Edits to a minibinder against a heavy metal-binding domain-containing protein

The target is a heavy metal-binding domain-containing protein from Campylobacterota, possibly a single domain of it.

Target sequence: MPKCIKCKYVYSELELKEGYCANCITPELSKKLKLKQDQEKHEKDMLLKGVNEKKESIFITTETFIDLPIEKRVGIVSSQCIYGINIIKDIFNFVRDIVGGRIKSIESGLDEAKETILDELKEKAFLMGGDAVIGVKIEHTYNNANNGSILSVFGTGTVVILKKEE

Starting binder sequence: SDEQNEEVIRIIFRYMFYLQKYMRAGNMEKVAESALEMARELKEAIPEMSDENIMMIVMPLVEDAWEQVRNQ

Predicted complex (target, then binder):
């Protein structure tokens, strides 16, 4: 059974707020606990924001040679997604029956898949400590067991660390 | 409308990627979050569609993402 931090009496977990019982929790203590919680949340939010900004700064290019000096070639990254075309077409028909309009090509979906693969290449580069991904190639293929039932989209690139200026 | 169908296509392809990514990682919390976010974006794109019909879109796509991961 947990104890109140201030009075040291034993209480159930439901009777304690931030480790304090109702008798020991004052308006001033409650305000202090809330401020501490708000500060901790703010610090976590700022750390996450900094991580996301660094990921977005990862330079990505199809060029295999870049003018920026390379300190180290870290490794190869890849990403792919496989789409069941038949089920996706069934879903599109279901949606069209409700919202109307015309079924267009899957071109915008393919564009979205390629953008998402680029984002994953950046994320993988970030996790490897890289500054850029060079030599990026993104391609797609249709695989047919007896018909055109699977769309594969994939991308590759080389993660590099760029020289820092001092 | 044609714009709605285009947006639905983009949403489906985007979230099918993330579903497979998190399924391969074994991160079932992120899988569930991705399915829920897909449903929210679909509802925003087609506000006239009921929540039940939205789930009739999402659930088969989640099942297909799982099948594709199993076949890799």
């Amino acid at each position: 059974m947990p104890k109140c931090i201030k009075c040291k009496y034993v209480y159930s977990e439901l009777e304690l707020k931030e480790g304090y019982c109702a008798n020991c929790i004052t308006p001033e203590l409650s305000k202090k606990l809330k401020l501490k919680q708000d500060q901790e949340k703010h610090e976590k939010d700022m750390l996450l924001k900094g991580v996301n900004e660094k990921k977005e700064s990862i330079f990505i290019t199809t060029e295999t040679f870049i003018d920026l000096p390379i300190e180290k070639r870290v490794g190869i990254v890849s990403s792919q997604c496989i789409y069941g075309i038949n089920i996706i077409k069934d879903i599109f028909n279901f949606v069209r029956d409700i919202v109307g309009g015309r079924i267009k090509s899957i071109e915008s979906g393919l564009d979205e898949a390629k953008e998402t693969i680029l984002d994953e290449l950046k994320e993988k580069a970030f996790l490897m400590g890289g500054d850029a991904v060079i030599g990026v190639k993104i391609e797609h293929t249709y695989n047919n067991a007896n018909n055109g039932s699977i769309l594969s989209v994939f991308g590759t690139g080389t993660v590099v660390i760029l020289k820092k200026e001092e | 409308s044609d714009e709605q169908n285009e947006e639905v296509i983009r949403i489906i392809f985007r979230y099918m990627f993330y579903l497979q990514k998190y399924m391969r990682a074994g991160n079932m919390e992120k899988v569930a979050e991705s399915a829920l976010e897909m449903a929210r974006e679909l509802k925003e794109a087609i506000p006239e569609m009921s929540d039940e019909n939205i789930m009739m879109i999402v659930m088969p796509l989640v099942e297909d993402a799982w099948e594709q991961v199993r076949n890799q």

Binding was never measured, and all structures and outcomes here are computed predictions.

Step 1. M56R and P60L alter the binder's third helix, where M56 rests on target F94 and P60 on target I87 and I91. The predicted call is essentially no change in binding, and the starting design stays. R56 finds no lasting partner and L60 only grazes the isoleucines. Binder M49 now reaches F94, which may make up for the lost methionine.

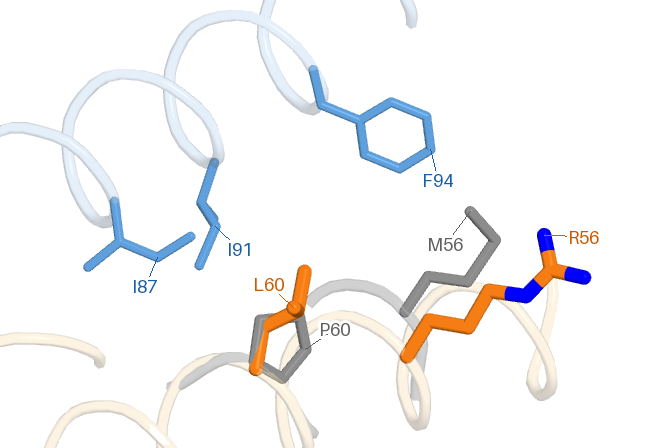
P60L and M56R with target I87, I91 and F94, with old side chains in gray, new ones in orange and target residues in blue. Each close-up shows one of several predicted models, with close polar atoms joined by dashes; the text counts only contacts that most of the models share.

Step 2. Q4Y and K21Q fall in the first helix. Q4 skims target V99, while K21 lies against target E120 and forms a salt bridge with E123. With these edits, the complex is expected to form about as readily, so neither is kept. Y4 makes no stable contact, and Q21 hydrogen bonds to the backbone of target Q80, perhaps offsetting the lost charge pair.

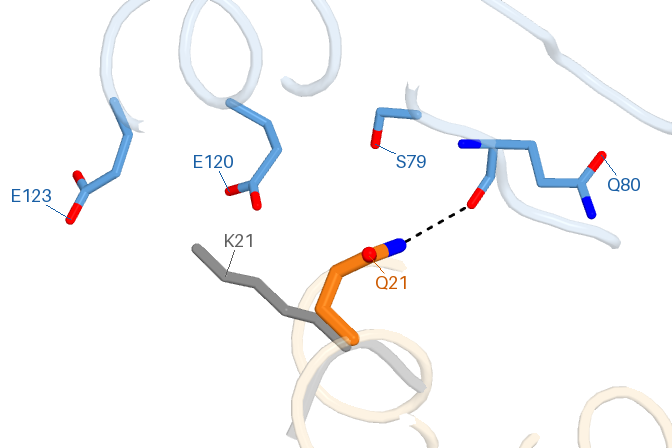
K21Q with target S79, Q80, E120 and E123.

Step 3. I12W replaces a first-helix residue touching target F92, and K21H replaces the lysine beside target E120 and E123. In this variant, the modelled interaction is weakened, and the edits are dropped. W12 lies against target Y83 and I88 instead, while H21 hardly reaches E120. The bulky indole may fit poorly, or the histidine may leave too little contact at position 21.

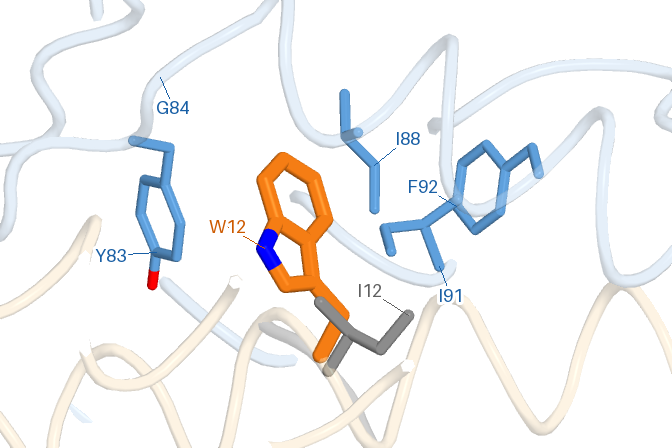
I12W with target Y83, G84, I88, I91 and F92.

Step 4. M16F and Y18V change first-helix residues resting on target Y83 and T116, respectively. The predicted interaction loses strength against the best design so far, which stays. F16 still meets Y83, but V18 has no lasting contact, and the binder's hold on target I91 and I82 thins. Valine's short reach and poor helix propensity are plausible causes, though the rigid phenylalanine may contribute.

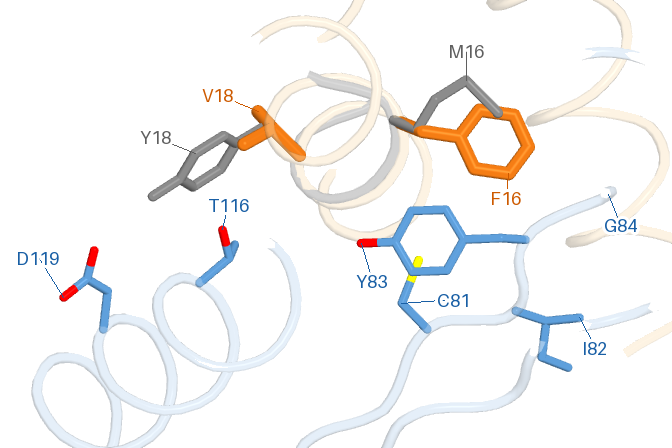
M16F and Y18V with target C81, I82, Y83, G84, T116 and D119.

Step 5. N5A and I9T lie early in the first helix, where N5 hydrogen bonds to the backbone of target G100 and I9 touches target F92. When they are applied, predicted binding persists nearly unchanged, and neither is kept. A5 meets target I103 and T9 retains F92. A small nonpolar contact may be worth about as much as the asparagine's hydrogen bond.

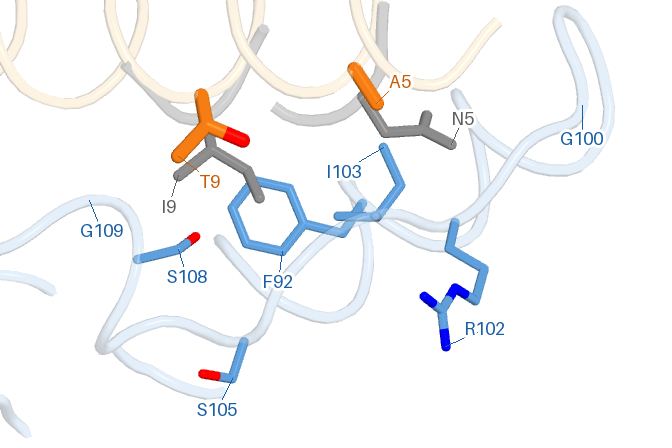
N5A and I9T with target F92, G100, R102, I103, S105, S108 and G109.

Step 6. I12M changes a contact with target F92, and L61I, in the third helix, a contact with target I91. In predicted binding, the pair roughly matches the best design so far and does not replace it. M12 shifts to target I88 and I91, while I61 keeps I91. This nonpolar patch seems to accept aliphatic side chains of similar size.

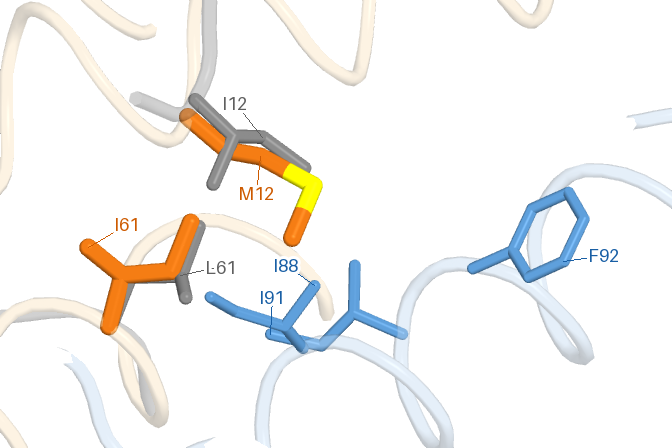
I12M and L61I with target I88, I91 and F92.

Step 7. K21A removes the lysine near target E120 and E123, and I57P replaces a third-helix residue nestled against target I91, F94 and V95. The predicted call is reduced binding, so both are dropped. A21 scarcely meets E120, P57 misses V95, and binder N53 leaves F94. Proline lacks a backbone amide hydrogen and may distort the helix, although the shortened residue 21 could also matter.

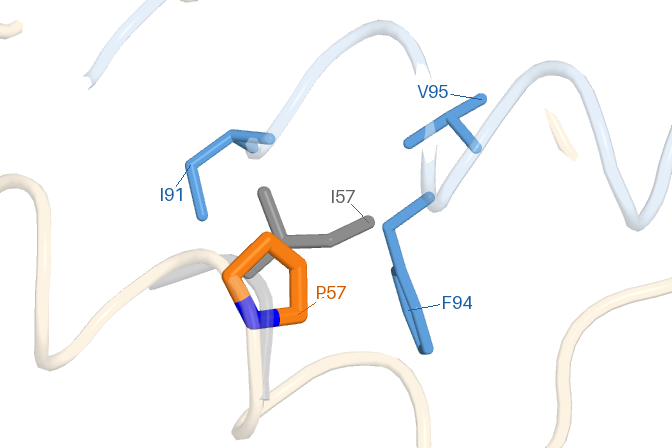
I57P with target I91, F94 and V95.

Step 8. D2E and N5L sit at the start of the first helix, where D2 and N5 hydrogen bond to the backbone of target R102 and G100, respectively. With these edits, the complex is expected to form more readily, and the variant becomes the best design so far. L5 settles among target F92, V95, R96, V99, G101 and I103. E2 lies along target G101 to I103 and bonds to the backbone of R102 and I103. Burying leucine in a largely nonpolar pocket is a likely reason, but the edits are not separated.

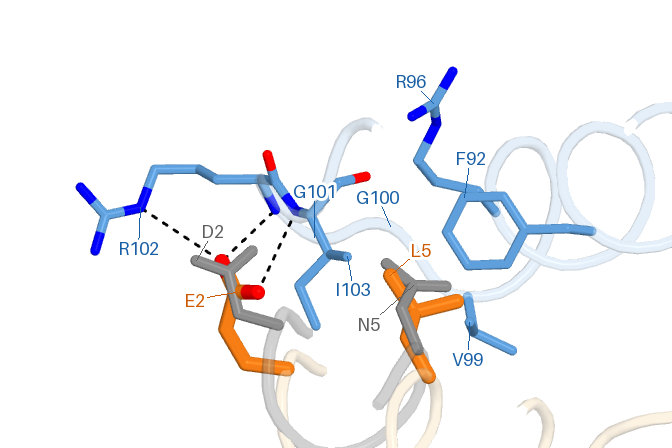
N5L and D2E with target F92, R96, V99, G100, G101, R102 and I103.

Step 9. L5V shortens the leucine in that pocket, and E48L replaces a loop residue that brushes target V99. In this variant, the predicted interaction is weakened, and neither edit is kept. V5 retains only target F92, L48 has no consistent partner, and binder S1 loses its backbone bond to V99. Valine is probably too short to fill the pocket.

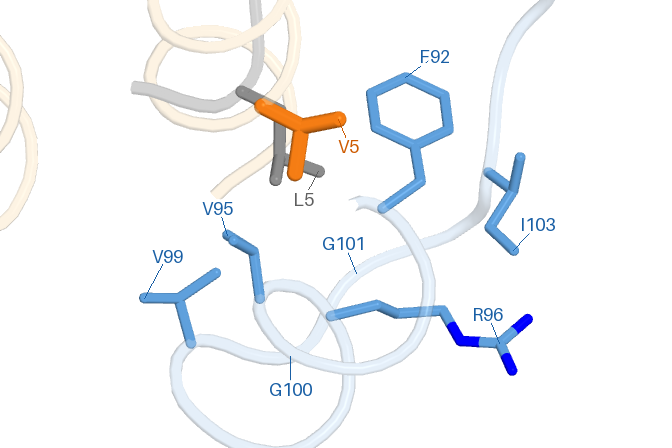
L5V with target F92, V95, R96, V99, G100, G101 and I103.

Step 10. F13A removes a first-helix ring surrounded by target Y83, I88, I106, G109 and E112, while I57M changes the residue against target I91, F94 and V95. The modelled interaction loses a great deal of strength against the best design so far, and the pair is discarded. M57 keeps the same partners. A13 retains the backbone hydrogen bond to Y83 but touches only Y83 and target L110, so the cavity left by the ring is the likelier cause.

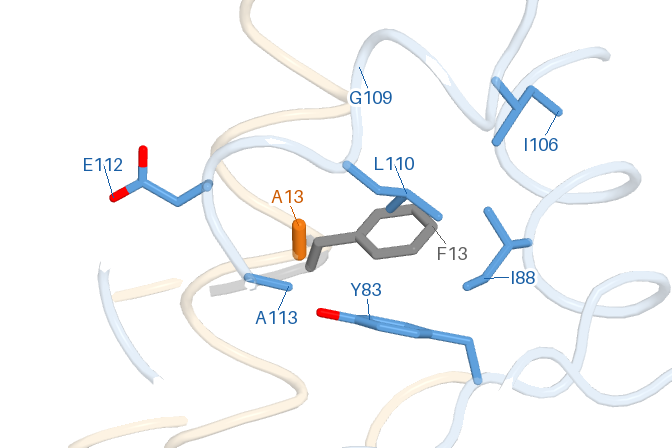
F13A with target Y83, I88, I106, G109, L110, E112 and A113.

Step 11. K21Y replaces a lysine now salt-bridged to target E120, and P60L a proline touching target I87. When they are applied, predicted binding stays about level, and neither is carried forward. Y21 lies against E120 and hydrogen bonds to it, while L60 only brushes I87 and I91. As in step 2, a sizeable polar residue seems able to stand in for the lysine.

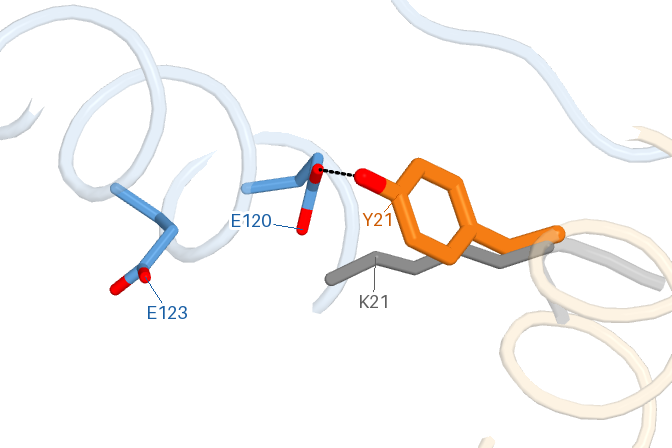
K21Y with target E120 and E123.

Step 12. K21S changes the same partner of target E120, and Q68F a third-helix residue touching target I82. In predicted binding, the pair underperforms the best design so far and is dropped. S21 hydrogen bonds to E120 without lying against it, and F68 spreads across target I82, Y83, G84 and I150. Binder F13 meanwhile loses target I106 and E112, so the added ring may shift the binder, or serine may be too small.

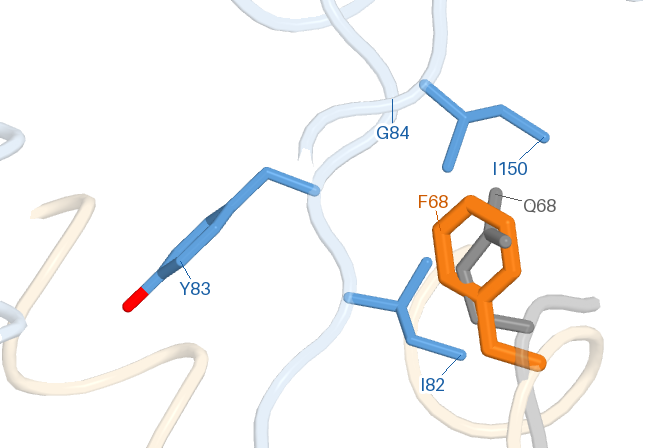
Q68F with target I82, Y83, G84 and I150.

Step 13. E6N changes a first-helix residue that touches target I103 and hydrogen bonds to S108, and L61H replaces the leucine on target I91. The predicted call is sharply reduced binding, and both are discarded. N6 hardly reaches either partner, H61 sits against target I87 and I91, and binder I9 and F13 lose target I106. A polar ring among isoleucines is a plausible cost. Losing the S108 bond is less likely to suffice, since step 5 tolerates that.

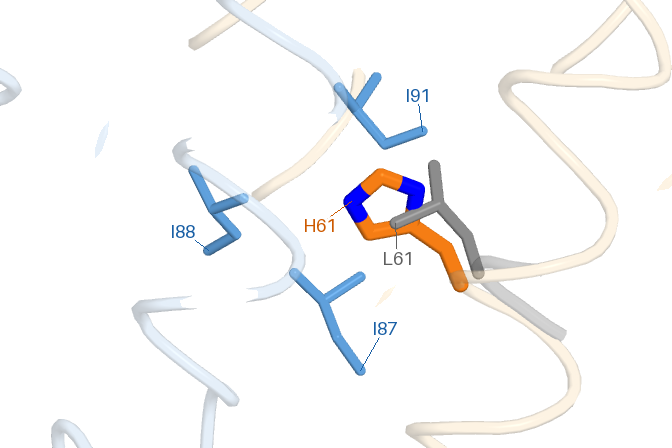
L61H with target I87, I88 and I91.

Step 14. E2D restores the original aspartate beside target G101, R102 and I103, and P60L again replaces the proline on target I87. With these edits, the complex is expected to form more readily, and this becomes the best design so far. Both residues keep the same partners, while binder Q4, I46 and M49 gain target V99, V95 and F94, respectively. Aspartate may suit the loop better, or leucine may steady the helix. The contacts do not settle this, and P60L brings no clear gain in steps 1 and 11.

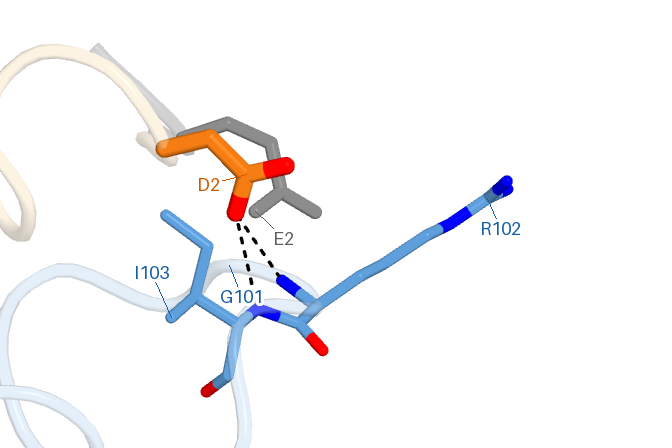
E2D with target G101, R102 and I103.

Step 15. D2K reverses the charge of the residue bonded to the backbone of target R102 and I103, and L60I changes the contact with target I87. In this variant, the modelled interaction is weakened, and neither edit is kept. K2 touches only I103 and loses the hydrogen bonds, while I60 meets I87 and I91. Lysine's side chain cannot accept bonds from backbone amides as a carboxylate can, which probably explains the loss.

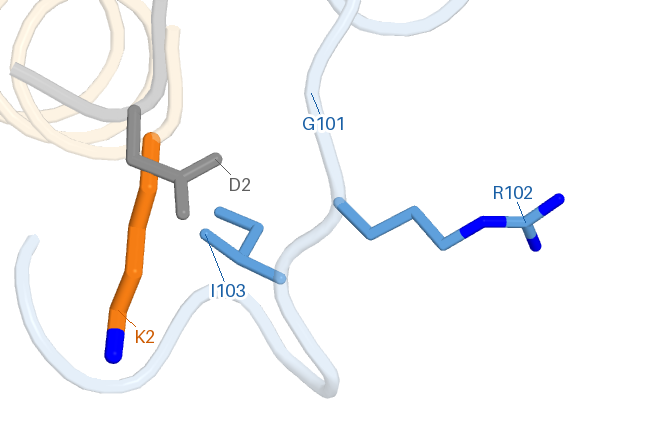
D2K with target G101, R102 and I103.

Step 16. S1A alters the terminal residue, whose backbone bonds to target V99 and G100, and N53I a third-helix residue on target F94. The predicted interaction keeps about the strength of the best design so far, which stays. A1 only skims the target loop, and I53 holds F94 as binder M56 leaves it. The terminal bonds may add little, or the isoleucine may offset their loss.

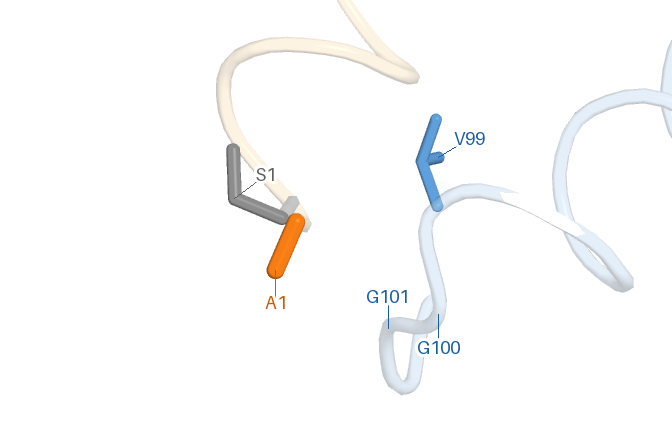
S1A with target V99, G100 and G101.

Step 17. L61I and Q68M change third-helix residues touching target I91 and I82, respectively. When they are applied, predicted binding persists largely unchanged, and neither is kept. Both retain their partners, and binder L60 also reaches I91. Side chains of similar size seem interchangeable here, provided position 61 stays nonpolar.

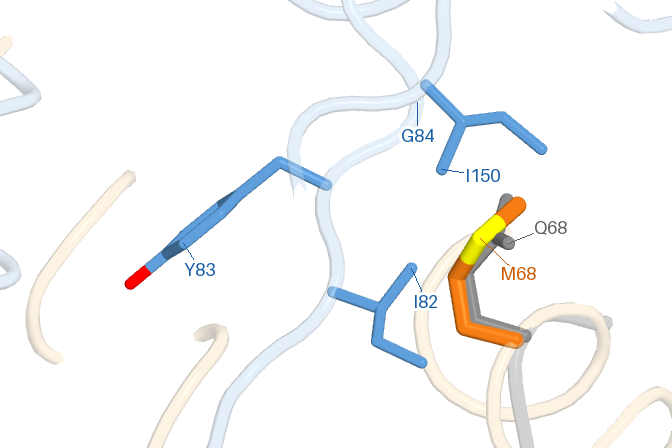
Q68M with target I82, Y83, G84 and I150.

The best design overall comes from step 14. It differs from the start only by N5L and P60L, and its predicted binding is far better, with a confidently modelled interface.

Final binder sequence: SDEQLEEVIRIIFRYMFYLQKYMRAGNMEKVAESALEMARELKEAIPEMSDENIMMIVMLLVEDAWEQVRNQ

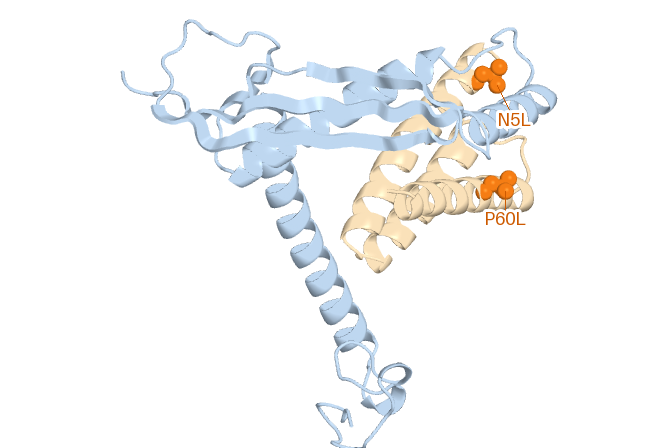
The final complex, with the target in pale blue, the binder in pale orange and side chains that differ from the start as orange spheres.

The predictions favor a binder that covers the target's nonpolar surface from I87 to I106 and bonds to the backbone beside it, although paired edits make each assignment an inference. On the first helix, they favor leucine at position 5 for the pocket by target F92, V95 and I103, and phenylalanine at 13 among target Y83, I88 and I106. Position 2 suits an acidic residue, aspartate in the best design, facing the backbone of target R102 and I103. Position 12 takes a medium aliphatic side chain, and 21 takes lysine, glutamine or tyrosine near target E120. Binder R14 and F17 also contact target E112 and the C81 to I117 region, but are never varied.

On the third helix, the predictions favor aliphatic residues at 57, 60 and 61 against target I87, I91 and F94. They argue most strongly against the pairs that remove the ring at 13 or combine histidine at 61 with asparagine at 6. Variants with lysine at 2, valine at 5 or 18, proline at 57, new aromatic rings at 12, 16 or 68, or alanine, serine or histidine at 21 are also predicted to bind less well.